Scientist: A tyrosine on one of the target's strands lies against two aromatic side chains of our nanobody. The target is the KH-like domain of the GTPase Der from Sulfurimonas denitrificans.

Its sequence is: QHIKTSELNVVLEKALRRHQLPSMRGQIIRIYYATQYETRPPKIAIVMNKPRGLHFTYRRYLTNKLREAFSFSGTPVLFKAKKRG

The starting nanobody is: QWQLVESGGGLVQAGGSLRLSCTASGFTIRGLLVAWYRQTAGNEREWVAFIILKDNKTYAKSVKGRFTISRDNAKNTVYLQMNSLKPEDTAVYYCATYGGIKRSLNGREYWGQGTPVTVSS

Computed backbone of the complex, before any changes:
Amino acid sequence: QHIKTSELNVVLEKALRRHQLPSMRGQIIRIYYATQYETRPPKIAIVMNKPRGLHFTYRRYLTNKLREAFSFSGTPVLFKAKKRG
Amino acid sequence: QWQLVESGGGLVQAGGSLRLSCTASGFTIRGLLVAWYRQTAGNEREWVAFIILKDNKTYAKSVKGRFTISRDNAKNTVYLQMNSLKPEDTAVYYCATYGGIKRSLNGREYWGQGTPVTVSS
């Protein structure tokens, strides 16, 4: 199952508004966008300023929001945090 | 009009090499994730590689060590250098770029029309 990047990012934006990432060392963690690049299992690249700021708890929160929105329960979702540049 | 255009496909013998190009017009690829995919008839597109920065590259297991993705921001182009080609690499190759949150490409996927690659035995 492939989630369109536009739909993925609508859900991501809503999730970030509801529960922001904690600041890290006084700096706001920004997620710029995400895209799913593989389907079995789903692998999602998350482009952000501080990849180390995508902690396990927040990865779990995003997984729950994605499963809720796109109805793929029980499937592991793998996140690959990448610096934009 | 925002476009991606692939080029460089063709017919090559097994063991040979090709370099594919993906050039953007109407927008800059600087700072964007650009990916290559490939597709054989009757199958879903298979991810091949993506690049964000010069050194921020990721490859599918099936091509790691044989393919190299690179970018030239001045030419607004991403390349896929394909070495040690095998018949199973035969496919139409597509490039795509992604923006998803308002602070980038309006959260859209942009895809090229594809460049066919045939690897003969």

Numbering each chain sequentially, what surrounds that tyrosine?

Colleague: It is target Tyr37, covered by binder framework residues Trp47 and Phe50. The binder's CDR2 runs along target Lys80 through Gly85, while its CDR3 reaches target His2 and Thr5. All structures and outcomes here come from computation, and no affinity is measured.

Scientist: Taking that binder as the parent sequence, what about asparagine 56 to aspartate with glycine 100 to histidine?

Colleague: That variant is predicted to bind worse. Binder Asn56 hydrogen-bonds to target Lys82 and the Lys83 backbone, while Gly100 only grazes target Tyr33. The variant has no reliable placement on the target, so neither edit can be singled out.

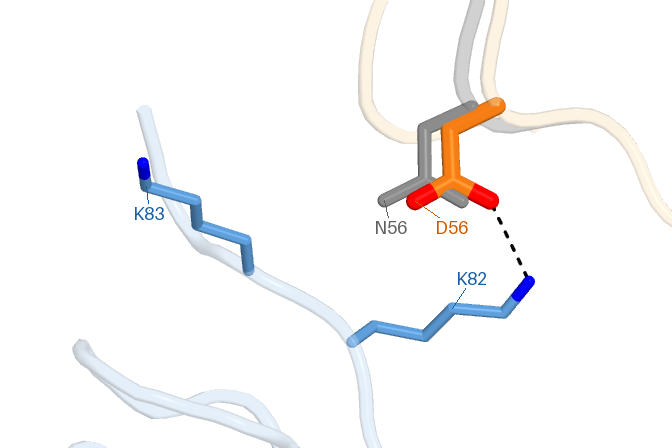
Asparagine 56 to aspartate beside target Lys82 and Lys83, with the old side chain gray, the new one orange and target residues blue. Throughout, dashed lines are the polar contacts of just the one model drawn; only those that persist from model to model count as bonds in the text.

Scientist: And phenylalanine 50 to aspartate with glycine 107 to threonine?

Colleague: The pair is expected to hurt. Binder Phe50 rests against target Tyr37 and Lys82, whereas Gly107 hardly reaches target Thr5 and Ser6. The new contacts are uncertain, but replacing a ring with a small charged group plausibly sacrifices packing.

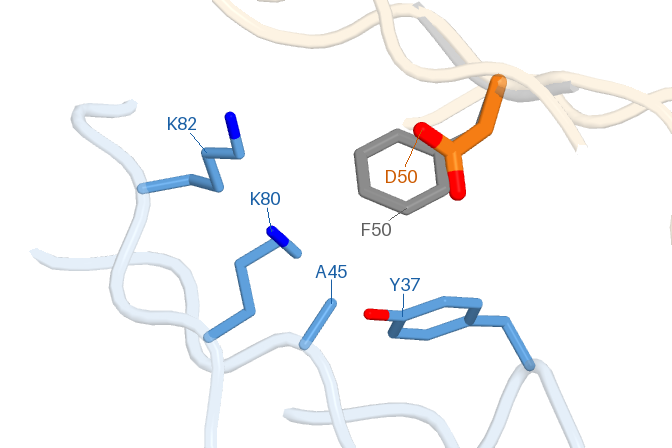
Phenylalanine 50 to aspartate, overlaid on the parent's pose, near target Tyr37 and Lys82.

Scientist: How about asparagine 56 to lysine with isoleucine 101 to phenylalanine?

Colleague: It is less likely to bind, by the model. Binder Ile101 only brushes target Asn9 and Tyr32. Lysine at 56 would put positive charge beside target Lys82 and Lys83, although without a dependable structure, repulsion remains a guess.

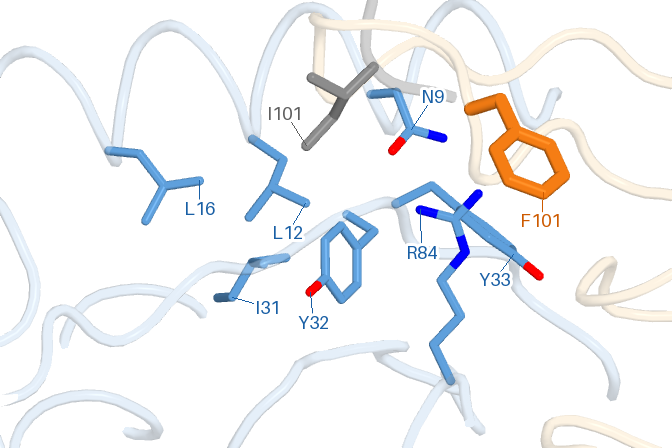
Isoleucine 101 to phenylalanine, overlaid on the parent's pose, near target Asn9, Tyr32 and Tyr33.

Scientist: What comes of leucine 53 to serine with isoleucine 101 to proline?

Colleague: A predicted gain, and this becomes the parent sequence. Binder Leu53 lies against target Arg84 and Gly85, which serine scarcely reaches, and Pro101 makes no lasting contact. The contacts don't explain the gain, though a small polar residue may suit that loop.

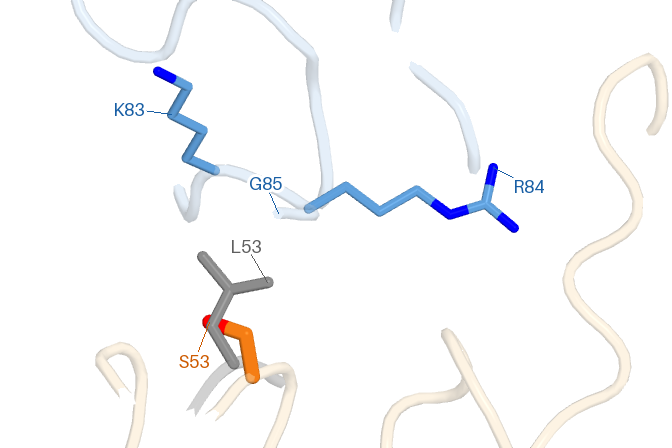
Leucine 53 to serine beside target Lys83, Arg84 and Gly85.

Scientist: What about glycine 31 to tyrosine with glutamate 109 to glutamine?

Colleague: The pair is predicted to be tolerated, with no real change, so the parent sequence stays. Either residue at 31 merely skims target Tyr33 and Arg84. Binder Glu109 hydrogen-bonds to target His2 and Thr5, while glutamine only brushes His2. Why that loss goes unpenalized is unclear.

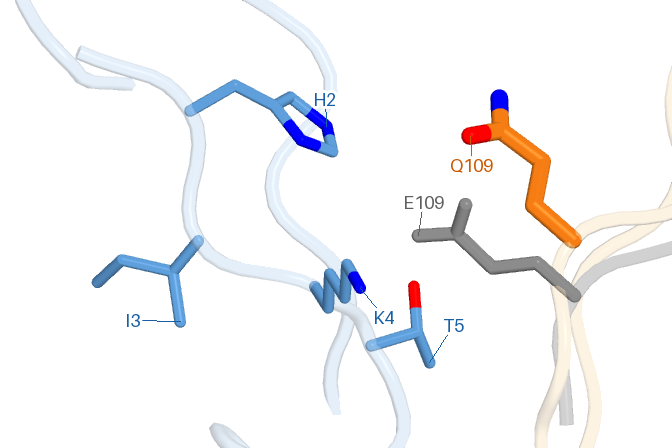
Glutamate 109 to glutamine beside target His2 through Thr5.

Scientist: And isoleucine 52 to aspartate with glycine 100 to arginine?

Colleague: A large predicted loss. Binder Ile52 nestles against target Lys82 and Arg84, and the variant has no trustworthy pose. Those basic residues have long hydrocarbon stems that may prefer a nonpolar neighbor, but arginine's bulk in place of glycine could also be responsible.

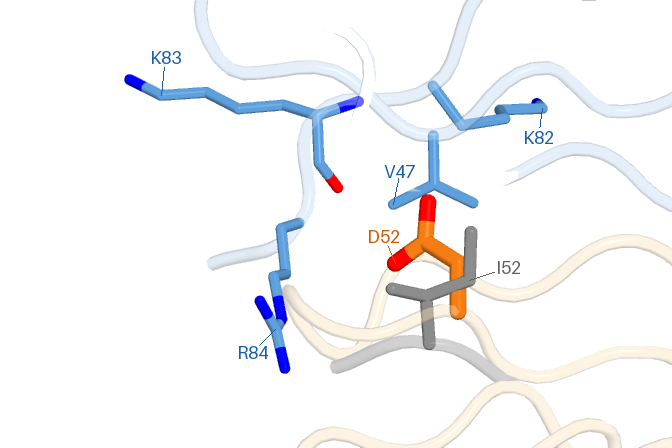
Isoleucine 52 to aspartate, overlaid on the parent's pose, near target Val47, Lys82 and Arg84.

Scientist: How does phenylalanine 50 to tyrosine fare with glutamate 109 to leucine?

Colleague: It is predicted to bind far worse, and its position is unresolved. Leucine's side chain cannot hydrogen-bond to target His2 and Thr5, and the added hydroxyl at 50 may crowd target Tyr37. Since the Gln109 variant is tolerated, lost hydrogen bonds alone seem an insufficient explanation.

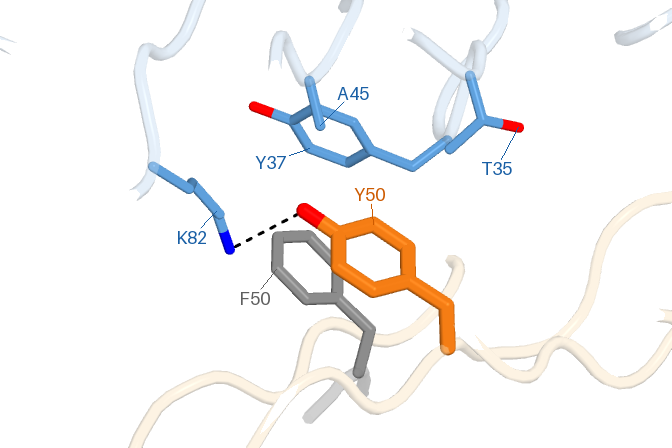
Phenylalanine 50 to tyrosine among target Thr35, Tyr37, Ala45 and Lys82.

Scientist: What about threonine 58 to aspartate with arginine 103 to phenylalanine?

Colleague: They are expected to help, and both enter the parent sequence. Position 58 trades a hydrogen bond with target Lys82 for a salt bridge with target Lys80. Binder Arg103 has no stable partner, whereas phenylalanine lies against target Ile31, Tyr32 and Tyr33. Charge pairing, aromatic packing or both could account for it.

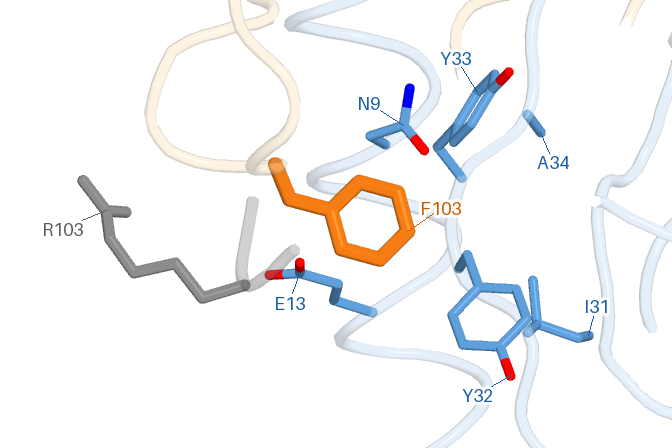
Arginine 103 to phenylalanine, with the old binder overlaid on the new pose, near target Ile31, Tyr32 and Tyr33.

Scientist: And glycine 31 to aspartate with serine 53 to threonine?

Colleague: That is predicted to be damaging. Binder Gly31 now makes a backbone hydrogen bond to target Tyr33, which aspartate loses, and threonine has less contact than serine with target Gly85. The larger side chains may shift these binder loops.

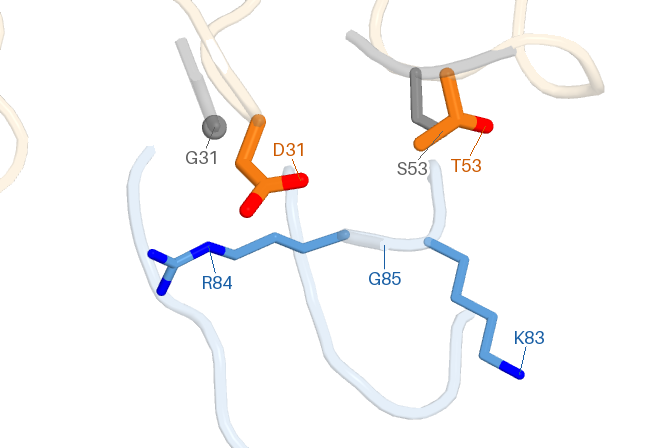
Serine 53 to threonine and glycine 31 to aspartate, with target Lys83, Arg84 and Gly85.

Scientist: How about leucine 33 to tyrosine with asparagine 56 to glutamine?

Colleague: By the model, it is far less likely to bind. Binder Leu33 touches target Thr35 and makes a backbone hydrogen bond to target Tyr33, while Asn56 bonds to the backbone of target Lys83. Either longer replacement might fit poorly, but no reliable structure shows which.

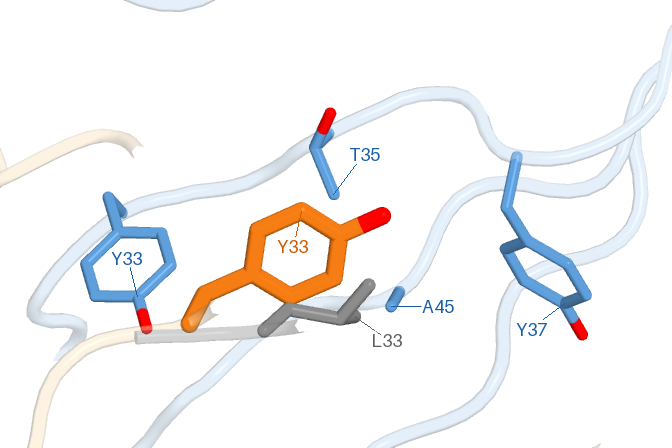
Leucine 33 to tyrosine among target Tyr33, Thr35, Tyr37 and Ala45.

Scientist: And leucine 33 to phenylalanine with proline 101 to glutamate?

Colleague: A large predicted gain, making this the parent sequence. Binder Phe33 spreads across target Tyr33, Thr35, Tyr37 and Ala45, apparently filling more space than leucine. Where proline has no steady partner, Glu101 meets target Tyr33 and forms a salt bridge with target Arg84. Binder Asp58 also gains a bridge to target Lys82, although Phe103 loses its packing against target Tyr32 and Tyr33. The two edits' contributions can't be separated.

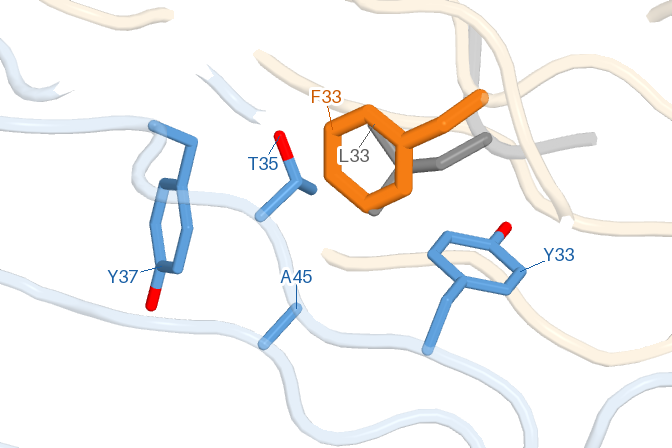
Leucine 33 to phenylalanine among target Tyr33, Thr35, Tyr37 and Ala45.

Scientist: What about phenylalanine 33 to tyrosine with asparagine 56 to serine?

Colleague: It is predicted to bind worse. Tyrosine keeps target Thr35 but loses target Tyr33, Tyr37 and Ala45, suggesting that its hydroxyl fits badly there. Serine also alters the interface, replacing packing against target Lys83 with a hydrogen bond to its backbone.

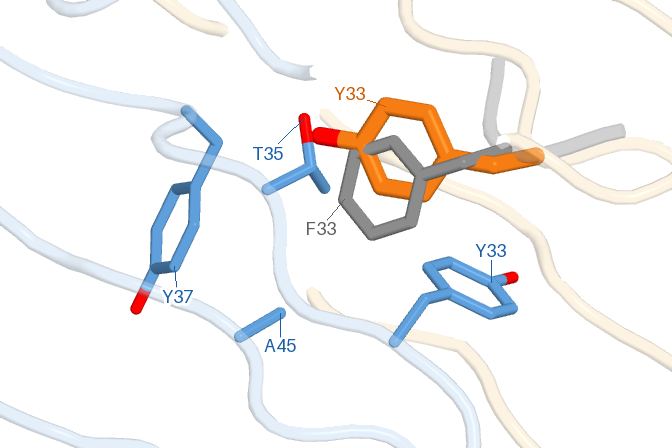
Phenylalanine 33 to tyrosine among target Tyr33, Thr35, Tyr37 and Ala45.

Scientist: And lysine 57 to threonine with lysine 102 to glycine?

Colleague: A predicted loss. Position 57 keeps its backbone hydrogen bond to target Lys82, and 102 gives up only a glancing contact with target Glu13. The effect may be indirect, since some packing against target His2, Tyr37 and Lys83 disappears elsewhere.

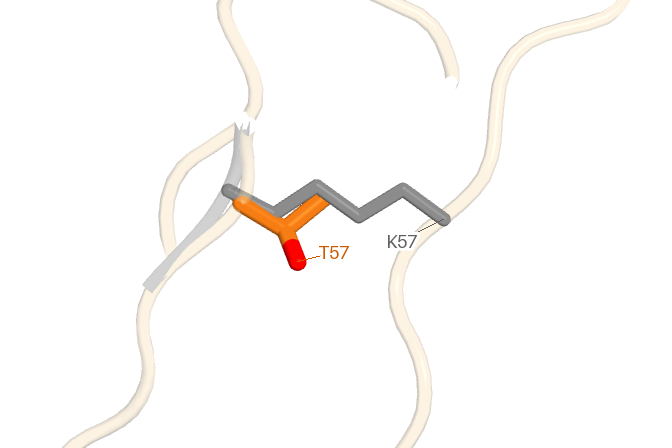
Lysine 57 to threonine, with no target residue near enough to draw.

Scientist: How does serine 53 to glutamine fare with glutamate 109 to serine?

Colleague: The pair is expected to hurt badly. Binder Ser53 now hydrogen-bonds to the backbone of target Arg84, whereas glutamine simply leans on that residue and Gly85. Serine at 109 seems too short to reach target His2 and Thr5, so hydrogen bonds vanish in two places together.

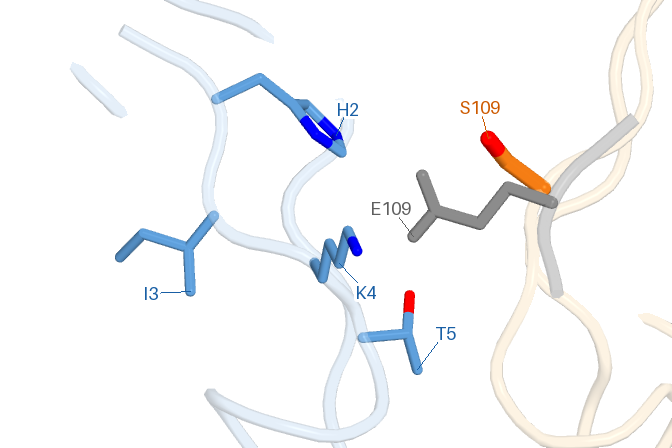
Glutamate 109 to serine beside target His2 through Thr5.

Scientist: What about phenylalanine 50 to histidine with tyrosine 98 to asparagine?

Colleague: That is predicted to be very damaging. Histidine retains target Tyr37 but loses phenylalanine's contacts with target Lys80 and Lys82. Asparagine loses target His2, though it gains target Thr5 and a hydrogen bond to Thr35. Smaller polar groups seem poor substitutes for these broad rings.

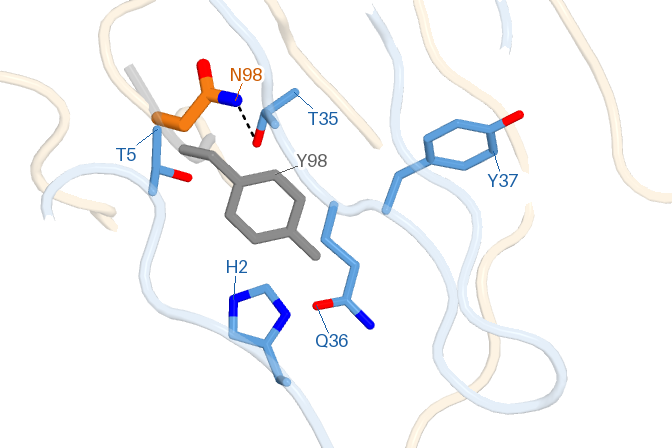
Tyrosine 98 to asparagine near target His2, Thr5 and Thr35.

Scientist: And serine 53 to methionine with tyrosine 98 to histidine?

Colleague: It is less likely to bind, by the model. Methionine lies along target Arg84 and Gly85 without serine's hydrogen bond. Histidine keeps target Thr35 and adds a backbone hydrogen bond to target Thr5, but loses His2. Either exchange could carry the cost.

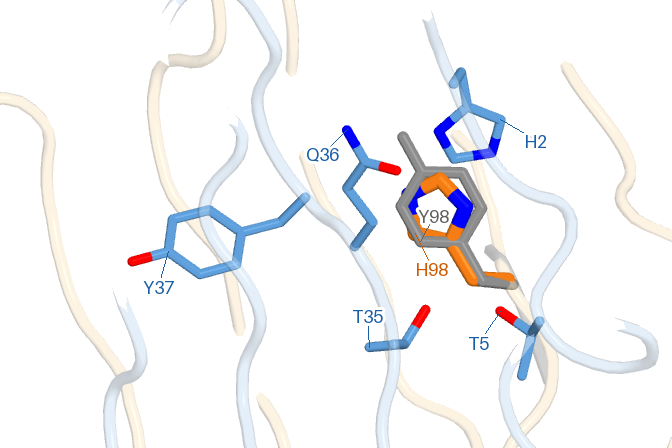
Tyrosine 98 to histidine near target His2, Thr5 and Thr35.

Scientist: Which variant comes out best overall?

Colleague: The one carrying Phe33, Ser53, Asp58, Glu101 and Phe103. It is predicted to bind far better than the start, with a confidently modelled interface.

Its sequence is: QWQLVESGGGLVQAGGSLRLSCTASGFTIRGLFVAWYRQTAGNEREWVAFIISKDNKDYAKSVKGRFTISRDNAKNTVYLQMNSLKPEDTAVYYCATYGGEKFSLNGREYWGQGTPVTVSS

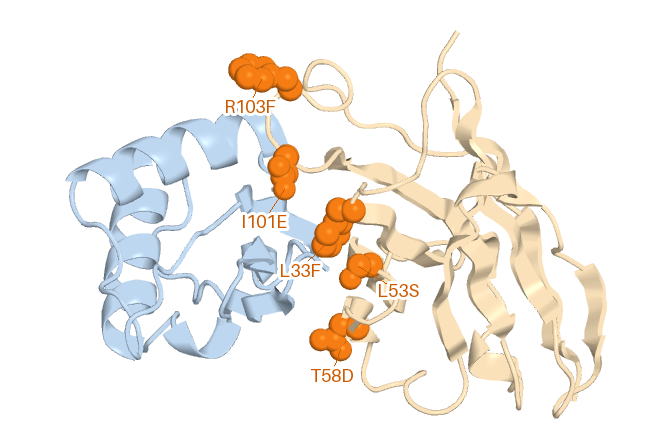
The whole final complex, with the target pale blue, the binder pale orange and side chains that differ from the start as orange spheres.

Scientist: So what does this target want from a binder?

Colleague: The predictions favor an aromatic center, with binder Phe33, Trp47 and Phe50 around target Tyr37, Tyr98 against target His2 and Thr35, and nonpolar Ile52 against target Val47, Lys82 and Arg84. Around it they favor acids facing basic residues: binder Asp58 with target Lys80 and Lys82, Glu101 with target Arg84, and Glu44 with target Arg40. At the edges, they favor small Ser53 beside target Arg84, Asn56 beside target Lys83, and Glu109 reaching target His2 and Thr5, although one variant tolerates glutamine there.

They argue against tyrosine at binder position 33, more polar replacements at 50, 52 or 98, and anything larger than serine at 53. Because the edits come in pairs, each single-position preference remains an inference.